# Nanobody design against a Flavobacterium LTXXQ motif family protein

The site on this Flavobacterium LTXXQ motif family protein posed a mixed chemical problem. Its helices presented leucines, an alanine and a glycine, bordered by acidic residues, lysines and a polar loop, so a binder had to cover a greasy surface while accommodating the charges around it. All structures and binding effects described here were predicted by computation, and none was measured.

Target sequence: MKNIIFAGLACLAFSTTMSAQQLDDSMSDERKEILMQETLKSDMILLSEYVDFDGTQEENLKSFLQLRMELLNDSTISKEEKAALKKGLGKKFLSLLNEGQIEKLKTNQELFEKFTK

Starting nanobody: QVQLQESGGGLVQAGGSLRLSCAASGNIDNLRSMGWYRQAPGKEREFVAGIYLTLPIDADSVKGRFTISRDNAKNTVYLQMNSLKPEDTAVYYCAAREKGAKSRYWGQGTQVTVSS

Predicted complex (target, then binder):
Amino acid sequence: MKNIIFAGLACLAFSTTMSAQQLDDSMSDERKEILMQETLKSDMILLSEYVDFDGTQEENLKSFLQLRMELLNDSTISKEEKAALKKGLGKKFLSLLNEGQIEKLKTNQELFEKFTK
Amino acid sequence: QVQLQESGGGLVQAGGSLRLSCAASGNIDNLRSMGWYRQAPGKEREFVAGIYLTLPIDADSVKGRFTISRDNAKNTVYLQMNSLKPEDTAVYYCAAREKGAKSRYWGQGTQVTVSS
Repeated sequence: MKNIIFAGLACLAFSTTMSAQQLDDSMSDERKEILMQETLKSDMILLSEYVDFDGTQEENLKSFLQLRMELLNDSTISKEEKAALKKGLGKKFLSLLNEGQIEKLKTNQELFEKFTK
Repeated sequence: QVQLQESGGGLVQAGGSLRLSCAASGNIDNLRSMGWYRQAPGKEREFVAGIYLTLPIDADSVKGRFTISRDNAKNTVYLQMNSLKPEDTAVYYCAAREKGAKSRYWGQGTQVTVSS
């Protein structure tokens, strides 16, 4: 029992650190989807360390992060369009949080800027 | 398999307004985005505004003056163009793209001319 619990915790920590990989066009669609889902899980875990969100807010954030990843990794969208997308996505991200949650998130500036810039 | 029909272009005085419409028909269930590009004489076609899945976006050059919206029941996107400037004179093209597609469907273009 004890050894299984420790192995599970180590696996979760390791998975969290590996989820930051960048998608690229040479990957198969299946591989891209797997990396997108792993990134979604990692981002939700990181956000949850700073923000306590309810079940509805959690589902809204998951849906937003999926949308964000699909649009930012779409190689058919031009550089100018992606710049406009980043601004719109940042505003949408903030609209999903209350003021207190935003202030807590700002204590990790790198994470805050990942979703707002 | 997707047809785009544009309307609403014309001649308008600087400071005036126009509303462009683009209706999509045909096999539209897989459309990922719809939006507007423009091409002024001697320039490259440039992005103006679009709705990507559920997210509206616009180019910095038109921010605060142009508003994109969508009527899902009519499969139509609108570009409300306010505070028009002579620099906005161009042919405006509706564009749409399906999931996974690298190319866009294009409308025929509608001329917008802003006189000073």

The starting nanobody was the first working design. Its CDR2 residues Tyr52, Leu53, Leu55 and Ile57 covered the nonpolar surface, while its Arg32, Asp60 and Arg104 formed salt bridges with target Asp74, Lys87 and Glu81, respectively. Every replacement below was made in the binder.

Round 1. Tyr52Leu, Leu53Lys, Ala59Leu and Arg104Tyr made the nanobody less likely to bind, by the model. Binder Tyr52 had lain against target Leu71 and Ile77 and hydrogen-bonded to Glu81, the same acid that binder Arg104 engaged. Removing both polar interactions may have hurt, as may placing a lysine beside the target's leucines, but the variant could not be positioned reliably.

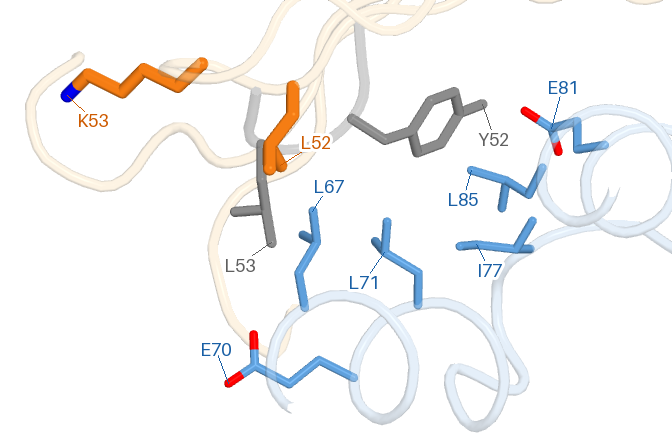
Tyr52Leu and Leu53Lys overlaid on the earlier pose, with old side chains gray, new ones orange, and target residues including Leu67, Leu71 and Glu81 blue. Dashes in these pictures mark polar contacts in a single prediction; some don't hold up in repeat predictions, and the text doesn't count them.

Round 2. With Leu55Asn, Ile57Leu, Asp58Tyr and Ala59Val, predicted binding became less likely. Binder Leu55 had rested on target Leu71, Gly88 and Leu89, and binder Ile57 on target Ala84 and Leu85. No dependable pose emerged, though an asparagine amide would plausibly find few hydrogen-bond partners on that surface.

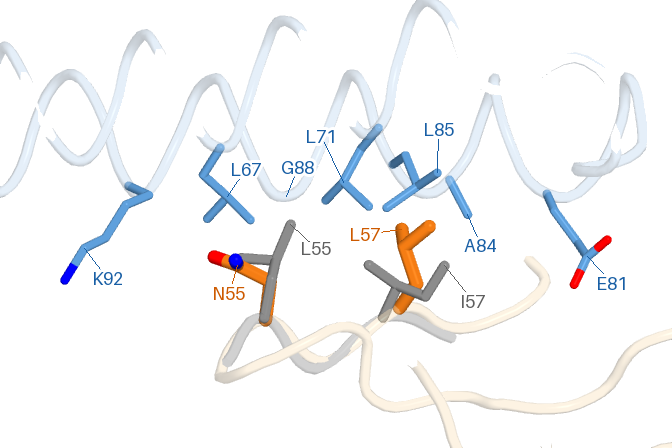
Leu55Asn and Ile57Leu superimposed on the earlier pose, near target Leu71, Ala84, Leu85 and Gly88.

Round 3. The model rated the combination of Tyr52Asn, Leu53Glu, Leu55Ser and Arg97Lys less likely to bind. The CDR2 side chains that had surrounded target Leu71 all became polar or charged, which probably removed much of the hydrophobic cover. The new contacts were too uncertain to confirm this.

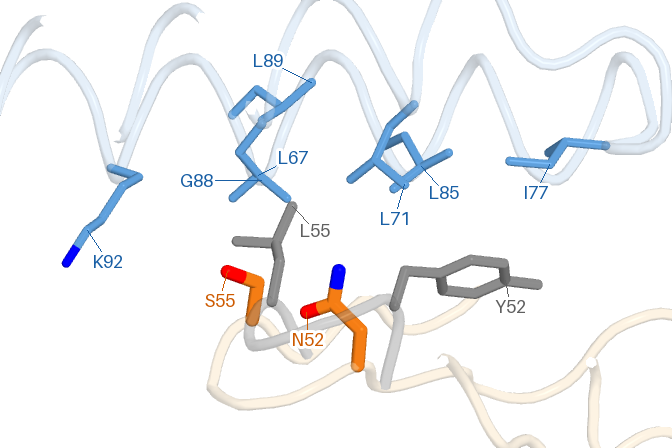
Tyr52Asn and Leu55Ser placed on the earlier pose, with target Leu71, Ile77 and Leu89.

Round 4. Arg32Lys with Leu55Ser left the design much less likely to bind, by the model. Binder Arg32 had bridged to target Asp74 and hydrogen-bonded to the backbone of Glu70. Lysine kept the charge without the branched guanidinium group, and serine gave up leucine's nonpolar bulk. Neither effect was isolated, and the variant had no trustworthy placement.

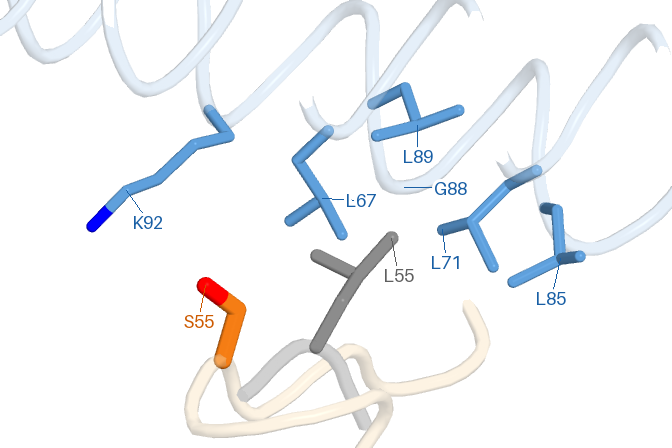
Leu55Ser among target Leu67, Leu71, Gly88 and Leu89.

Round 5. Leu55Gln, Ile57Leu, Arg97Thr and Arg104Met lowered the modelled likelihood of binding. The two CDR3 arginines had supplied a hydrogen bond to target Thr76 and a salt bridge to Glu81. Their removal, or another polar residue at binder position 55, could have been responsible, but the pose remained unresolved.

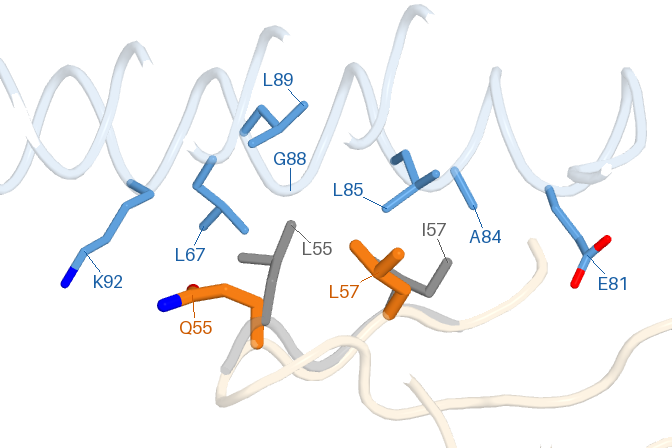
Leu55Gln and Ile57Leu mapped onto the earlier pose, beside target Ala84, Leu85, Gly88 and Leu89.

Round 6. After Leu53Arg and Asp58Glu, the nanobody was about as likely to bind as before, by the model. It adopted a different pose, in which binder position 53 left target Leu67 and Leu71 for a salt bridge with target Glu59. Binder Glu58 found no lasting partner. The pair was not kept.

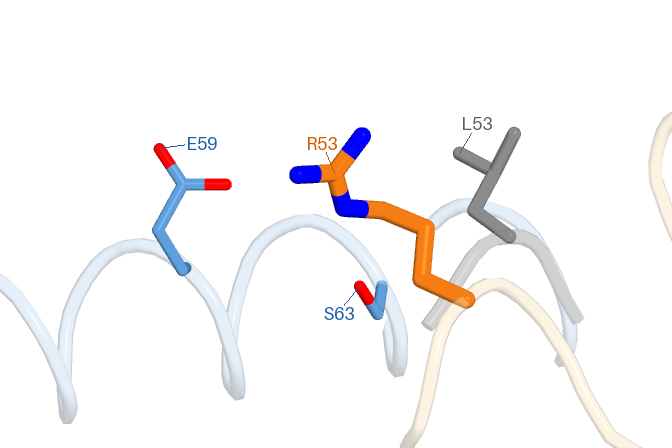
Leu53Arg with target Glu59 and Ser63, the old binder overlaid on the new pose.

Round 7. Tyr52Lys, Leu55Tyr, Arg97Tyr and Arg104His made binding far less likely in the prediction. A charged chain replaced the ring that had covered target Leu71 and Ile77, and the arginines facing target Thr76 and Glu81 were gone. Nonpolar and polar contacts may have suffered together, although the model settled on no clear arrangement.

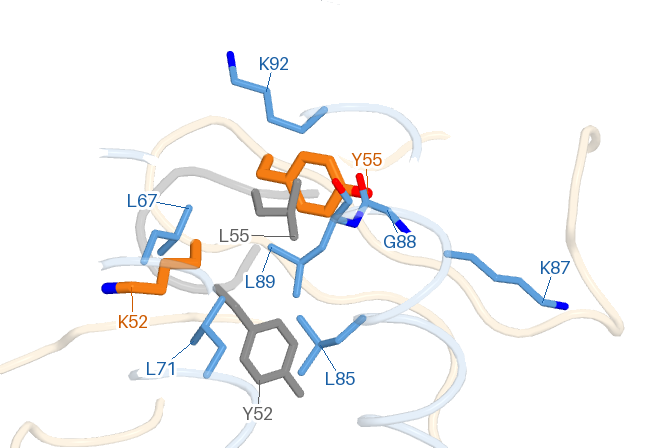
Leu55Tyr and Tyr52Lys set on the earlier pose, near target Leu71, Leu85 and Leu89.

Round 8. Leu55Phe and Ile57Val left the computed likelihood of binding essentially unchanged. The phenylalanine kept target Gly88 and Leu89 and reached Leu67, Leu85 and Lys92, but lost Leu71. The smaller valine still met target Ala84 and Leu85. Both positions appeared to tolerate other nonpolar shapes, and the starting sequence remained the working design.

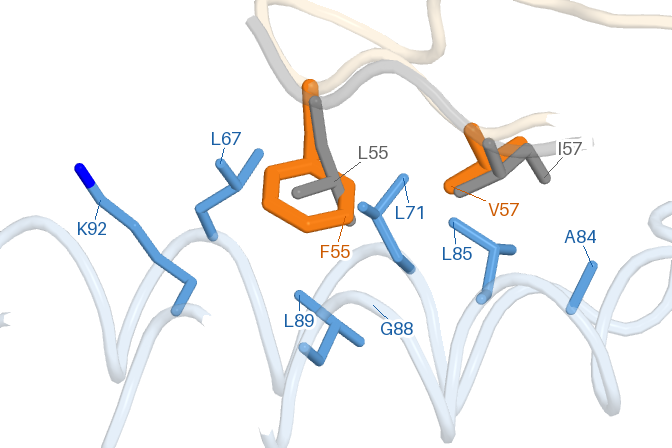
Leu55Phe and Ile57Val with target Leu67, Ala84, Leu85, Leu89 and Lys92.

Round 9. A variant carrying Leu55Glu and Arg97Ile was less likely to bind, by the model. In the old pose, the glutamate would have faced target Leu71, Gly88 and Leu89, where shedding water from a charge would be costly. Isoleucine's side chain could not have hydrogen-bonded to target Thr76. Both explanations were inferences, since no reliable complex was obtained.

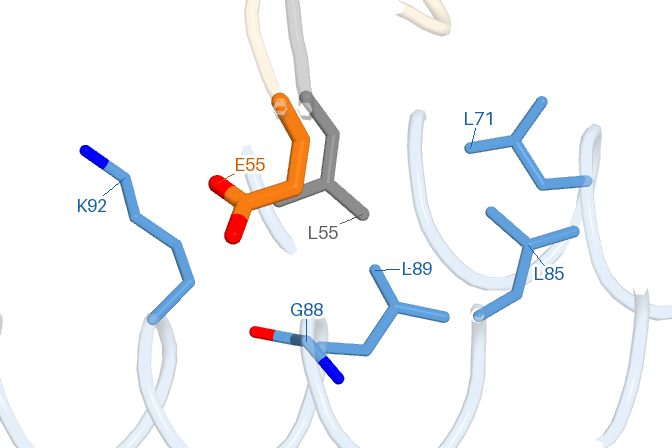
Leu55Glu overlaid on the earlier pose, among target Leu71, Gly88, Leu89 and Lys92.

Round 10. Arg32His and Leu53Ile made predicted binding neither more nor less likely, and were not adopted. The histidine only grazed target Glu70 and gave up the salt bridge to Asp74, while the isoleucine retained target Leu67 but not Leu71. This suggested that the polar contacts of binder Arg32 were dispensable, so their loss alone would not explain round 4.

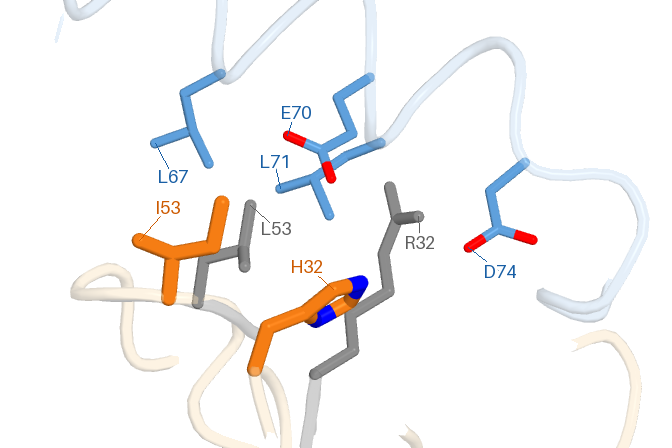
Leu53Ile and Arg32His beside target Leu67, Glu70, Leu71 and Asp74.

Round 11. Tyr52Thr together with Arg97Lys gave a design that the model found less likely to bind. Threonine was probably too short to span target Leu71, Ile77 and Glu81 as the ring had, and lysine may not have reproduced arginine's hold on target Thr76. The variant's placement was uncertain, and the two effects could not be separated.

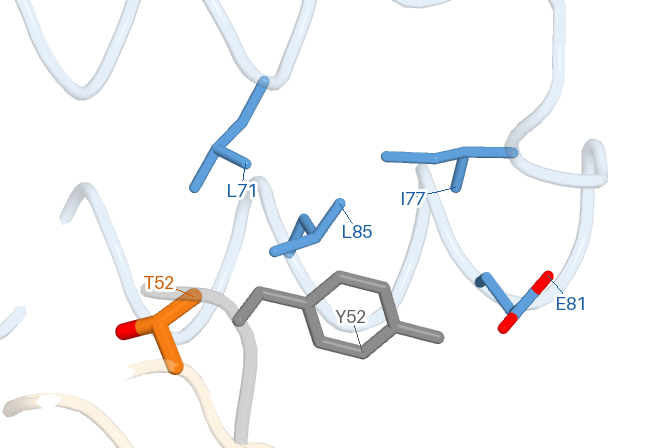
Tyr52Thr superimposed on the earlier pose, with target Leu71, Ile77, Glu81 and Leu85.

Round 12. Leu53Arg, Leu55Ile, Ile57Ala and Ala101Tyr made the nanobody much more likely to bind, by the model. Binder Arg53 stayed against target Leu67 and added a salt bridge to Glu70, its long stem and charged tip suiting the edge of the nonpolar patch. Binder Ile55 kept target Leu71, Gly88 and Leu89 while gaining Leu67, Leu85 and Lys92. The alanine still met target Ala84 and Leu85, the tyrosine only brushed Thr76, and binder Arg97 lost its hydrogen bond to that threonine. The contacts pointed to positions 53 and 55, though no replacement was tested alone. All four entered the working design.

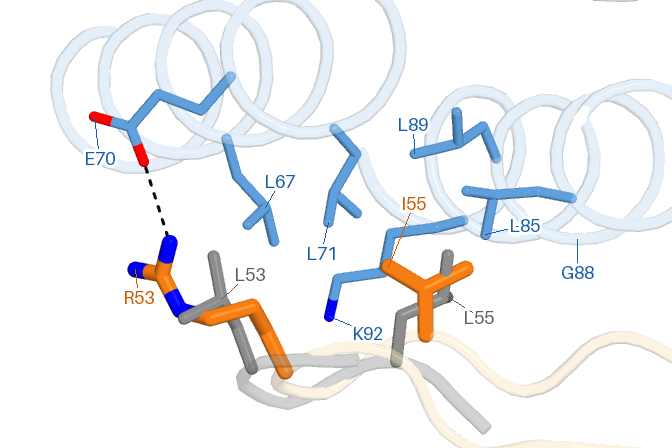
Leu55Ile and Leu53Arg with target Leu67, Glu70, Leu71, Leu85 and Leu89.

Round 13. With Tyr52Phe and Lys102Ala, modelled binding became more likely. Phenylalanine touched target Leu71, Ile77, Glu81 and Leu85 just as tyrosine had. In the working design the tyrosine no longer showed a hydrogen bond to Glu81, so removing its hydroxyl may have eased burial. Binder Ala102 preserved contact with target Thr76. Elsewhere, binder Phe47 gained a backbone hydrogen bond to target Glu80, and binder Arg97 moved its salt bridge from target Glu81 to Asp74 and regained its bond to Thr76. The gain belonged to the pair, and both were carried forward.

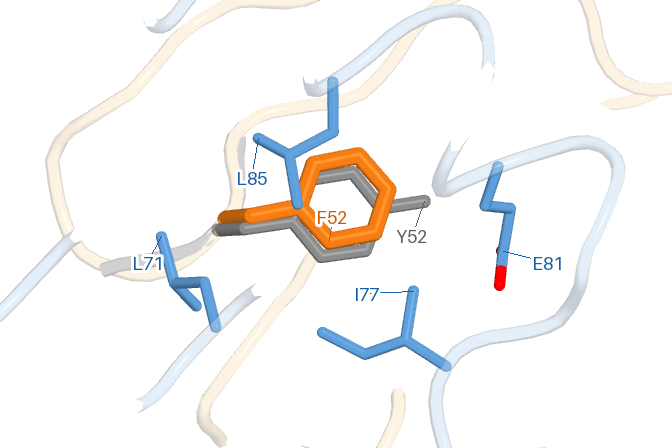
Tyr52Phe surrounded by target Leu71, Ile77, Glu81 and Leu85.

Round 14. Ile55Leu and Arg97Ser produced a variant less likely to bind than the working design, by the model. Leucine lost target Leu71 and Lys92, while serine kept the hydrogen bond to target Thr76 but not the bridge to Asp74. The pose shifted, drawing binder Phe52 away from target Ile77 and Glu81. New bonds from binder Arg32 to target Asp74 and binder Tyr37 to target Ser78 apparently did not compensate.

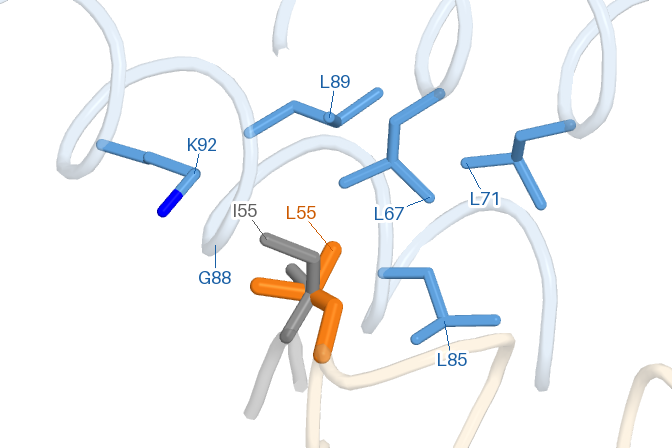
Ile55Leu near target Leu67, Leu71, Leu85 and Lys92.

Round 15. Phe52Tyr, Thr54His, Pro56His and Asp58Glu sharply reduced the predicted likelihood of binding. The restored tyrosine hydrogen-bonded to target Glu81, but binder Phe47 lost its backbone bond to target Glu80 and its packing against Glu80 and Ala84. The other new side chains hardly reached the target. Removing proline may have loosened CDR2, though the contacts did not clearly explain so large a drop.

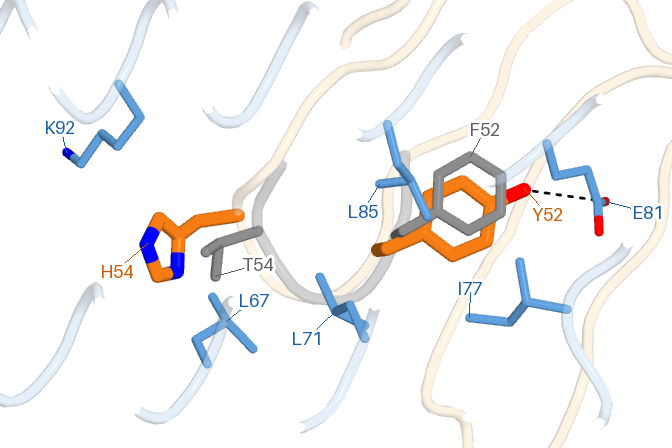
Phe52Tyr and Thr54His with target Leu67, Leu71, Glu81 and Lys92.

Round 16. Given Ile55Phe and Arg104Asn, the model judged binding less likely. The ring kept target Leu85, Gly88, Leu89 and Lys92 but missed Leu67 and Leu71, so it covered only one side of the patch. Asparagine lost the salt bridge to target Glu81, and binder Arg97 turned to that acid, leaving target Asp74 and Ile77.

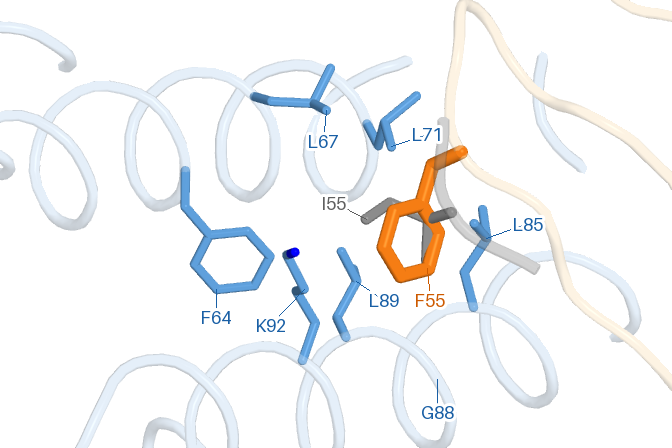
Ile55Phe among target Phe64, Leu67, Leu71, Leu85 and Leu89.

Round 17. Ile55Val plus Arg104Phe was less likely to bind, by the model. Valine, branched like isoleucine but a carbon shorter, no longer reached target Leu67 or Lys92, and phenylalanine merely skimmed Glu81. Binder Arg32 took over target Asp74 and Thr76 from binder Arg97. Reduced reach at position 55 was a plausible cause, though not an isolated one.

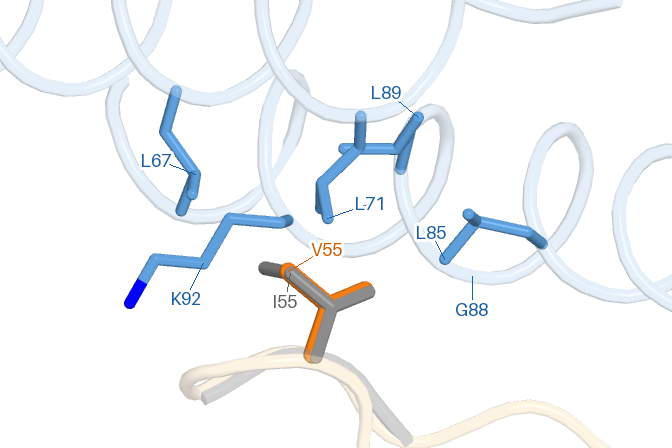
Ile55Val beside target Leu67, Leu71, Leu89 and Lys92.

Round 18. Ile55Leu, Asp58Glu, Tyr101Glu and Arg104Leu made computed binding less likely. Binder Leu55 lacked isoleucine's contacts with target Leu67 and Leu85, and both new glutamates stayed at the fringe of the interface. Binder Leu104 made no persistent contact, while binder Arg97 again exchanged target Asp74 for Glu81.

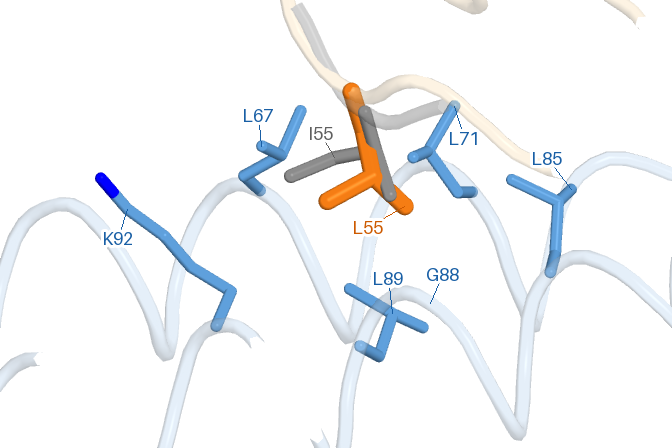
Ile55Leu with target Leu67, Leu85, Gly88 and Leu89.

Round 19. With only Asp58Glu and Arg104Leu, the design was about equally likely to bind, by the model, and the pair was not kept. Position 104 lost its bridge to target Glu81, but binder Arg97 took up that acid and binder Arg32 paired with target Asp74. Neighbouring arginines thus seemed able to cover for one another. By comparison, the decline in round 18 probably came from Ile55Leu, Tyr101Glu or both.

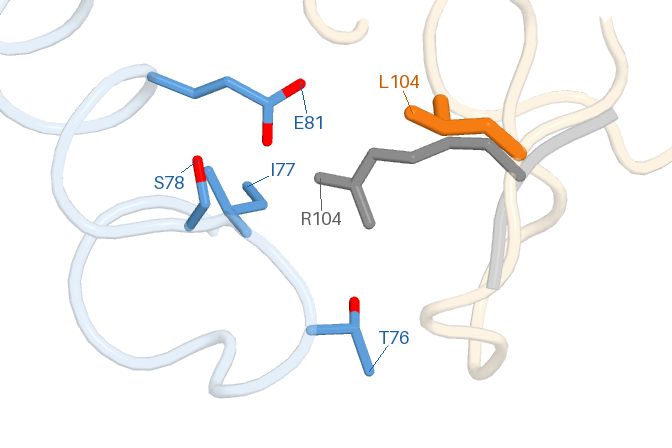
Arg104Leu near target Thr76, Ile77, Ser78 and Glu81.

The best design overall was the one from round 13, which was far more likely to bind than the start, by the model, and had a confidently predicted interface. It carried Tyr52Phe, Leu53Arg, Leu55Ile, Ile57Ala, Ala101Tyr and Lys102Ala.

Final nanobody: QVQLQESGGGLVQAGGSLRLSCAASGNIDNLRSMGWYRQAPGKEREFVAGIFRTIPADADSVKGRFTISRDNAKNTVYLQMNSLKPEDTAVYYCAAREKGYASRYWGQGTQVTVSS

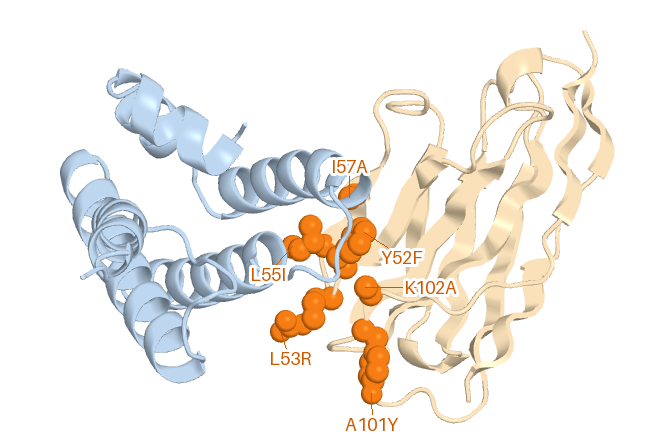
The whole final complex, with the target pale blue, the binder pale orange and the side chains that differ from the start as orange spheres.

The predictions favored a nonpolar CDR2 centre on the target's leucine-rich surface. Isoleucine at binder position 55 spanned it from target Leu67 and Leu71 to Leu85 and Leu89, phenylalanine suited binder position 52, and alanine was enough at 57. Around that centre they favored complementary charges, with binder Arg53, Arg97, Arg104 and Asp60 facing target Glu70, Asp74, Glu81 and Lys87, respectively, although Arg104 appeared replaceable. The binder's framework also took part, through Tyr37 at target Glu81 and Phe47 at target Glu80 and Ala84.

The predictions disfavored variants with a polar or charged residue at binder position 55, or with leucine, valine or phenylalanine in place of its isoleucine. They also disfavored those that removed the ring at 52, replaced Arg97, or put histidines at 54 and 56. Each of these replacements came with others, so the best-supported preferences were the recurring ones: an aromatic ring at 52, a closely fitting nonpolar side chain at 55, and an arginine at 97 within reach of the target's acidic rim.